# Side-chain replacements in a minibinder against a DUF6036 domain-containing protein

The target was a DUF6036 domain-containing protein from Actinomycetota.

Target sequence: MTSEPILDRASITDALRRLGERLAYRGVVADLYVFGGAAMALAYDLRRSTRDVDAVFEPHGAVVAESQSVALELGLPRWWLNEQASAYVASGRDTAAPLVFDHPGLRVHAASAPHLLAMKVLAGRRRDTEDIRLLAEHLQLSSTAEVQAVCEQVFPDEPLPKRSTLLLAELFEADPS

Starting binder sequence: QSFEEVFFSLSPENQRVALAFAEILRRKVAEAGGAENFSFLTLSEEDDDVAEQLSPKVQDKTIDYVFSQ

Backbone model:
């Protein structure tokens, strides 16, 4: 595919259904923890689309193999489901993660809103600033301090990078000069 | 830990990326008229792609280095 297709809630759900069917046929039950834009679309209806589905998952080999088969069947990018952003997942358990898809071969939890917010703030990328605003609004947070408190709860042993602190000041302070 | 100490601990590939990020920041800071006028919201997607190749620690040290100029 020379251009990247945009995945919406319906197409993600269809791909997950096909994946679940293939895994069940193998006698496998997989668990996915989805974050990023896909989690925002699936659990919170805060995004209409995303480029891919960022996740961590087990069992790894079966999920990779079957997701690539799903990509061929549905004309999706080969890496529509990937672990490339897994370094941003908190080591602590996300106990508020909602179940967003359930199939005999596949259970999918989405990162909770506080975890999504913290992960995006920690990454500190310009392209995530609208997501940060949407997640903060969803959580009824309106100040740098409130957002920082959420990040400290999710990542208690990781101080925010300087870039992240500067971006939060830009997004939430009345006089950033 | 100084920028130089962090920089020389990097692979040659990541050294090149760190210098590219420093140059992006230097240009943007100059365009803004100084570090206190610079905003990360002015970085392009290409600029962000360069930064993402570096760990947050390396990004922070690079930012500190450029802002101290």

Every structure and outcome here reflects a computational model's view of the interface, and none was measured in a laboratory.

## Candidate 1: D to S at position 48

With D to S at position 48, predicted binding suffered relative to the starting design, which remained the incumbent. D48, in the binder's third helix, had formed a salt bridge with target R163 and a hydrogen bond to the backbone of target R126. The serine variant could not be placed reliably. Serine is shorter and uncharged, so it probably could not sustain that pairing.

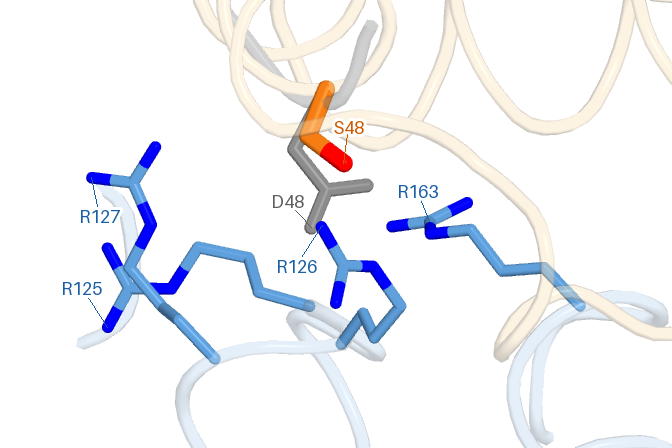
D to S at binder position 48, with the old side chain gray, the new one orange, and target R125, R126, R127 and R163 blue. Each close-up shows one of several predicted models, with close polar atoms joined by dashes; the text goes by what most predictions agree on, which may be fewer bonds.

## Candidate 2: E to L at position 36

According to the model, E to L at position 36 likely diminished binding. E36 lay in a binder loop and had no persistent contact with the target, yet the leucine variant's placement was uncertain. The contacts did not explain this result, and glutamate was kept.

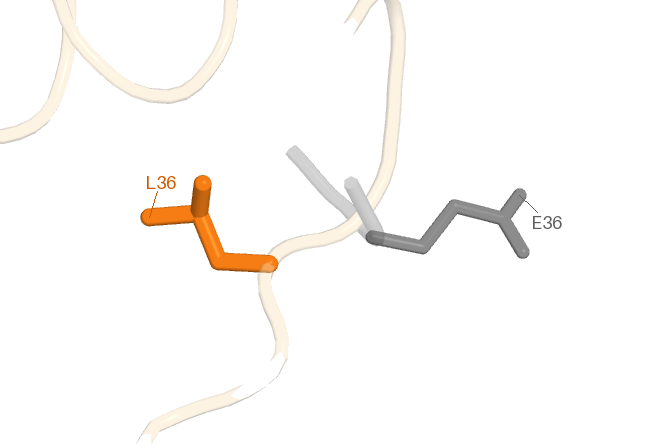
E to L at binder position 36, overlaid on the incumbent's pose, with no target residue near enough to draw.

## Candidate 3: D to K at position 60

After D to K at position 60, the binder was expected to lose affinity relative to the incumbent. D60, in the binder's fourth helix, had rested against target P161 and K162 and hydrogen-bonded to the latter's backbone. No dependable arrangement emerged with lysine, whose positive charge may have been repelled by target K162.

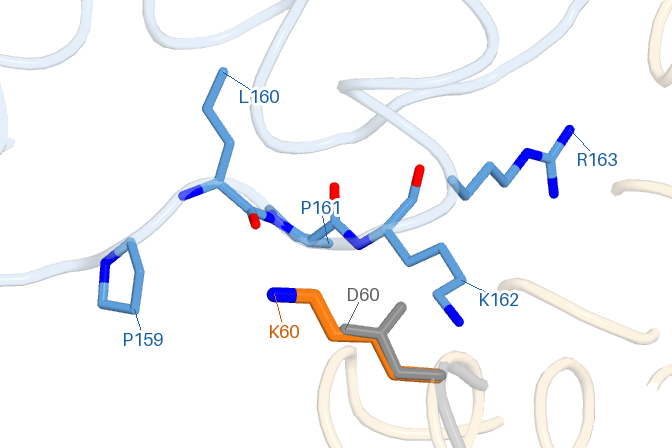
D to K at binder position 60, overlaid on the incumbent's pose near target P161, K162 and R163.

## Candidate 4: L to F at position 43

Modelling L to F at position 43 suggested far better binding to the target. In this binder loop, leucine had contributed a backbone hydrogen bond to target R126. Phenylalanine preserved it and also lay against target R126 and R163. Elsewhere, binder D48 gained a salt bridge with target R127 and a hydrogen bond to its backbone, while binder I63 came against target K162.

A flat aromatic ring offers a good surface for arginine side chains, and this fit may have helped seat the neighboring helices. The replacement was carried forward in the new incumbent.

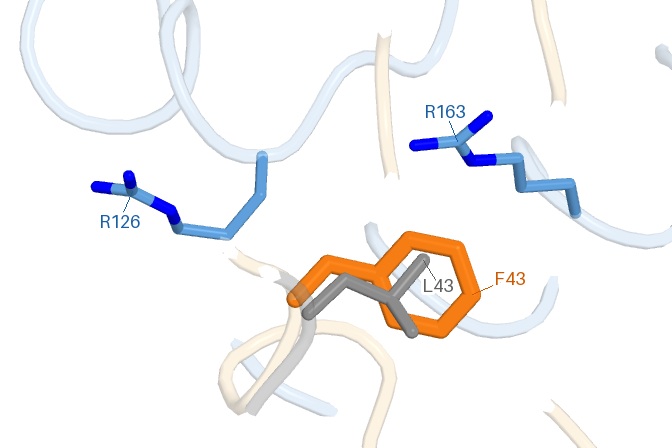
L to F at binder position 43, shown with target R126 and R163.

## Candidate 5: D to W at position 60

The computed effect of D to W at position 60, judged against the incumbent, was a large reduction in binding. The model could not settle on a complex. Tryptophan was probably too bulky beside target P161 and K162, and, like lysine, it lacked the side-chain oxygens with which aspartate could accept a hydrogen bond from the target backbone.

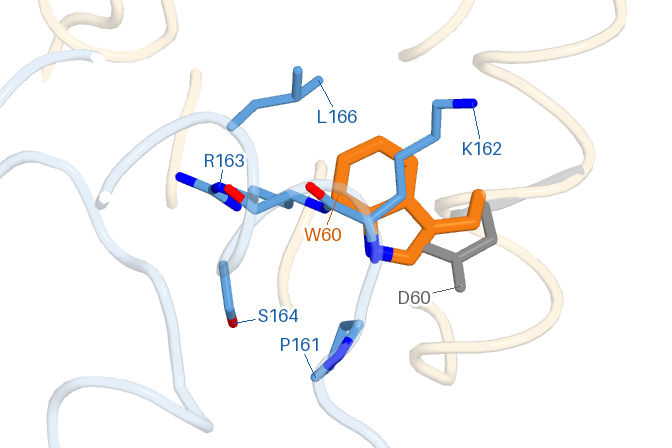
D to W at binder position 60, superposed on the incumbent beside target P161, K162 and R163.

## Candidate 6: Q to D at position 59

With Q to D at position 59, modelled binding suffered greatly. Q59, in the binder's fourth helix, had only grazed target R163, and the aspartate variant had no trustworthy placement. So faint a contact did not explain so large a loss. Adding an acid near an arginine was evidently no guarantee of a better prediction.

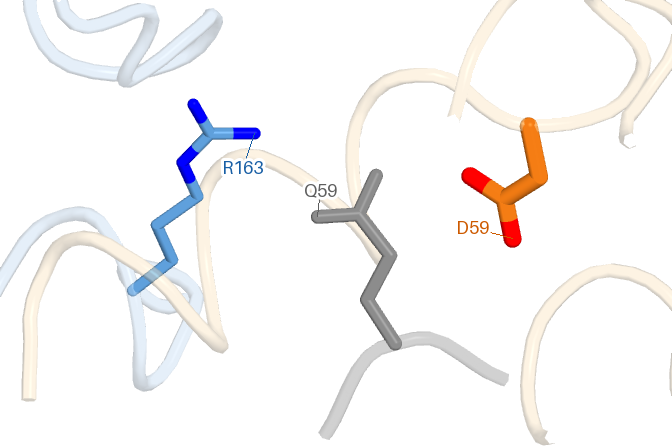
Q to D at binder position 59, overlaid on the incumbent's pose with target R163.

## Candidate 7: D to A at position 48

The model indicated that D to A at position 48 likely diminished binding sharply. In the incumbent, binder D48 nestled against target R125 and R126, hydrogen-bonded to the backbones of R126 and R127, and formed salt bridges with R127 and R163. Alanine's methyl group can supply none of those polar interactions, which plausibly explained why the binder's position became uncertain.

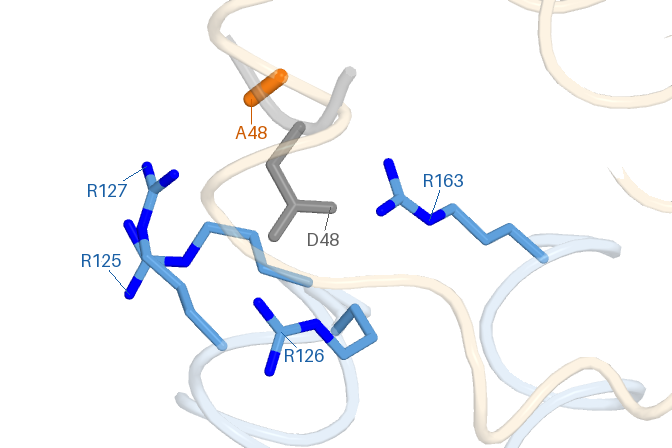
D to A at binder position 48, superposed on the incumbent among target R125, R126, R127 and R163.

## Candidate 8: D to V at position 48

After D to V at position 48, predicted affinity fell far below the incumbent's, and no convincing complex emerged. Valine is close to aspartate in size but is branched and nonpolar. Taken with serine and alanine, it suggested that this arginine-rich site depended on the carboxylate's charge and hydrogen bonding.

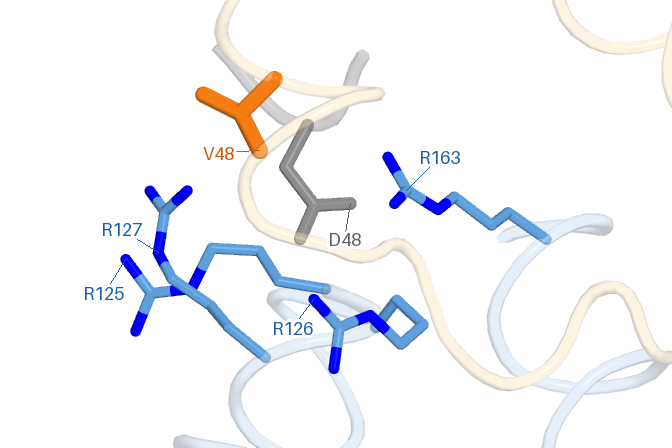
D to V at binder position 48, overlaid on the incumbent's pose among target R125, R126, R127 and R163.

## Candidate 9: D to P at position 64

The calculation for D to P at position 64 suggested much poorer binding. D64, in the binder's fourth helix, had formed a salt bridge with target K162, whereas the variant's contacts could not be assigned reliably. Proline removed the charge and, lacking a backbone amide hydrogen, may also have disrupted the helix.

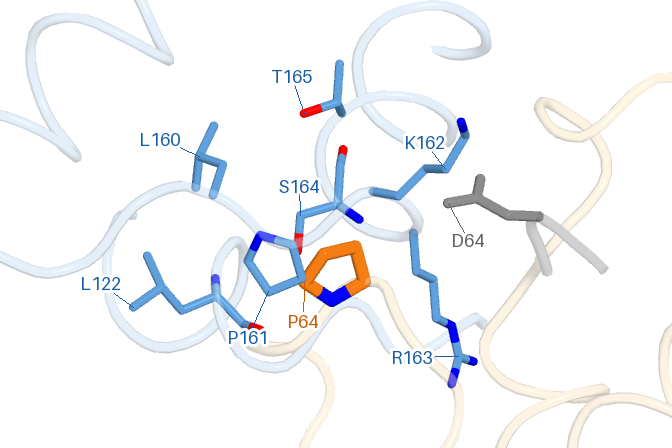
D to P at binder position 64, superposed on the incumbent near target P161, K162 and R163.

## Candidate 10: F to I at position 43

Judged against the incumbent, the predicted effect of F to I at position 43 was a steep reduction in binding. The ring that had lain against target R126 and R163 was gone, and the model was unsure where the binder belonged. Both leucine and isoleucine ranked well below phenylalanine, implying that the ring's size or flatness mattered beyond simple hydrophobicity.

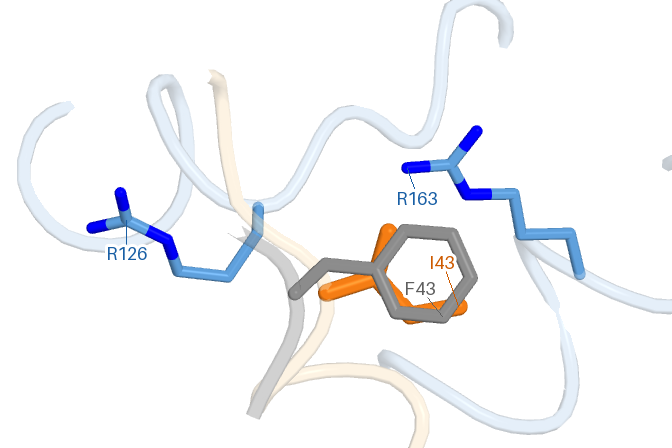
F to I at binder position 43, overlaid on the incumbent's pose with target R126 and R163.

## Candidate 11: E to Y at position 52

With E to Y at position 52, computed binding suffered. E52, in the binder's third helix, had leaned on target R125 and formed salt bridges with R125 and R127. Tyrosine still touched R125, hydrogen-bonded to the target backbone at A123 and G124, and met target R163 through both packing and a hydrogen bond.

Binder L41 gained contact with target L167, but binder F43 lost its packing against target R126 and R163, as did binder D48 against target R125. The new interactions apparently could not repay these losses and the missing salt bridges, so the incumbent stood.

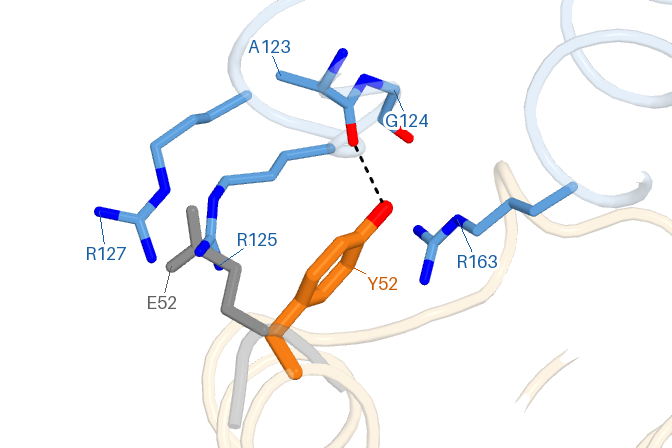
E to Y at binder position 52, shown with target A123, G124, R125, R127 and R163.

## Candidate 12: L to W at position 41

By the model's account, L to W at position 41 likely weakened binding by a wide margin. In the incumbent, this binder loop residue sat against target T129 and E170. The variant yielded no reliable bound arrangement, perhaps because the large, rigid indole could not fit the space that leucine had occupied.

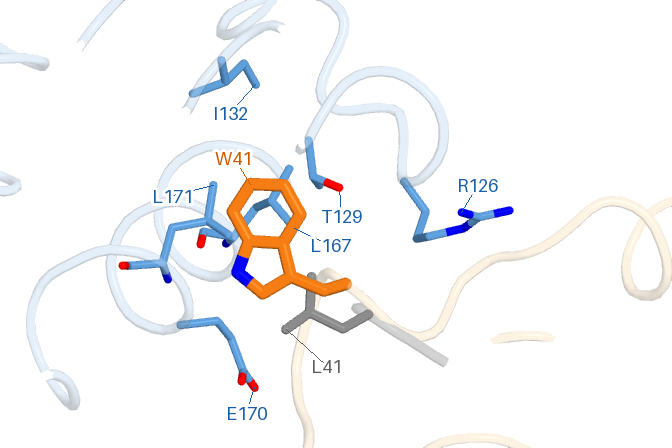
L to W at binder position 41, superposed on the incumbent near target T129, L167, E170 and L171.

## Candidate 13: E to I at position 52

After E to I at position 52, the binder was predicted to lose a great deal of affinity, and its placement was doubtful. Isoleucine could not pair with the charges of target R125 and R127. Unlike tyrosine, it offered no side-chain hydrogen bonds in exchange, which may explain its larger penalty.

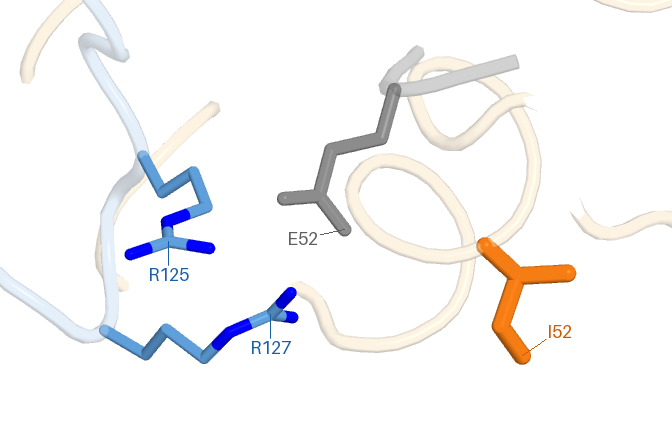
E to I at binder position 52, overlaid on the incumbent's pose with target R125 and R127.

## Candidate 14: E to D at position 52

Modelling E to D at position 52 suggested better binding to the target. Aspartate retained glutamate's packing against target R125 and its salt bridges with R125 and R127, and added a bridge to target R163. Binder L41 traded contact with target T129 for L167, and binder F43 no longer lay against target R163.

The shorter side chain presumably held the same charge in a better position among the arginines. This candidate, carrying both F43 and D52, became the incumbent.

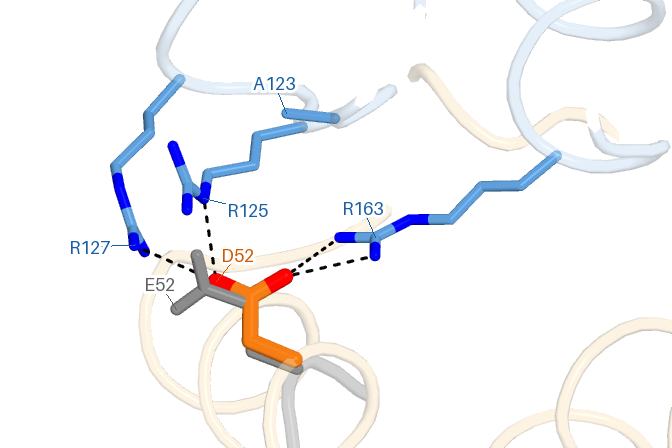
E to D at binder position 52, shown with target A123, R125, R127 and R163.

## Candidate 15: Q to Y at position 59

The modelled effect of Q to Y at position 59 was a large drop in binding relative to the incumbent. Binder Q59 by then formed a hydrogen bond with target R163. With tyrosine, the complex was poorly defined. The ring may have been too large to reproduce glutamine's geometry, just as aspartate may earlier have been too short.

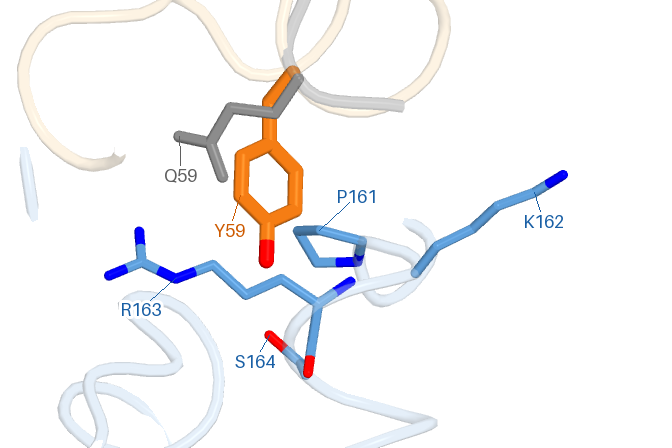
Q to Y at binder position 59, superposed on the incumbent near target P161, K162, R163 and S164.

## Candidate 16: D to W at position 64

With D to W at position 64, predicted binding suffered severely. Binder D64 had rested against target K162 and paired with its charge, while the variant could not be positioned with any certainty. Helices tolerate tryptophan better than proline, so the lost salt bridge was a plausible cause common to both results.

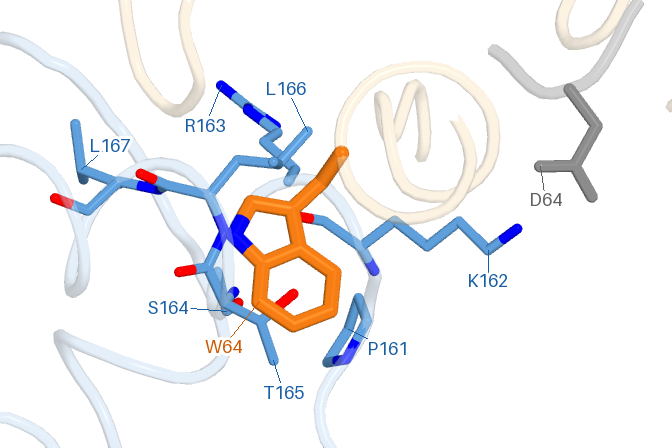
D to W at binder position 64, overlaid on the incumbent's pose near target K162, R163 and L166.

## The final design and what the predictions favored

The best design was candidate 14, which combined L to F at position 43 with E to D at position 52. It was predicted to bind far better than the starting design, and its interface was modelled with confidence.

Final binder sequence: QSFEEVFFSLSPENQRVALAFAEILRRKVAEAGGAENFSFLTFSEEDDDVADQLSPKVQDKTIDYVFSQ

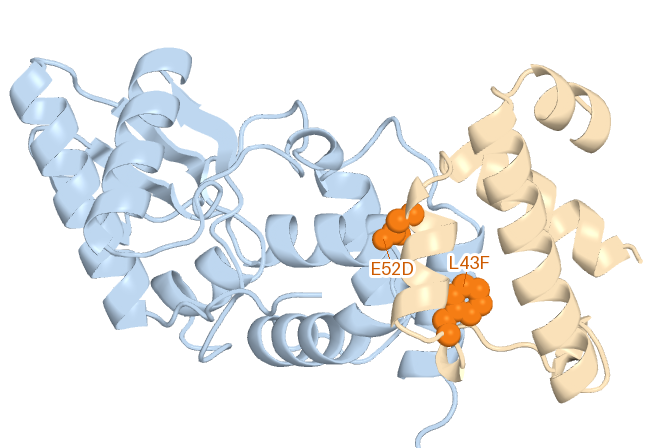
The whole final complex, with the target pale blue, the binder pale orange, and the replaced side chains F43 and D52 as orange spheres.

The predictions favored well-placed acids facing the target's basic surface. Aspartates at binder positions 48 and 52 engaged the cluster of target R125, R126, R127 and R163, while those at 60 and 64 met the backbone and side chain of target K162, respectively. Among the residues compared, phenylalanine was preferred at binder position 43, leucine at 41 and glutamine at 59. Binder F40 and F67 also covered target L166, and binder D49 paired with target R127, although these positions were never varied.

The predictions argued against removing those interface acids, putting lysine opposite target K162, introducing proline at binder position 64, or placing large aromatics at 41, 52, 59, 60 or 64. They also disfavored an extra acid at 59 and leucine at 36, even though the original residues there had made little or no contact when those replacements were tried.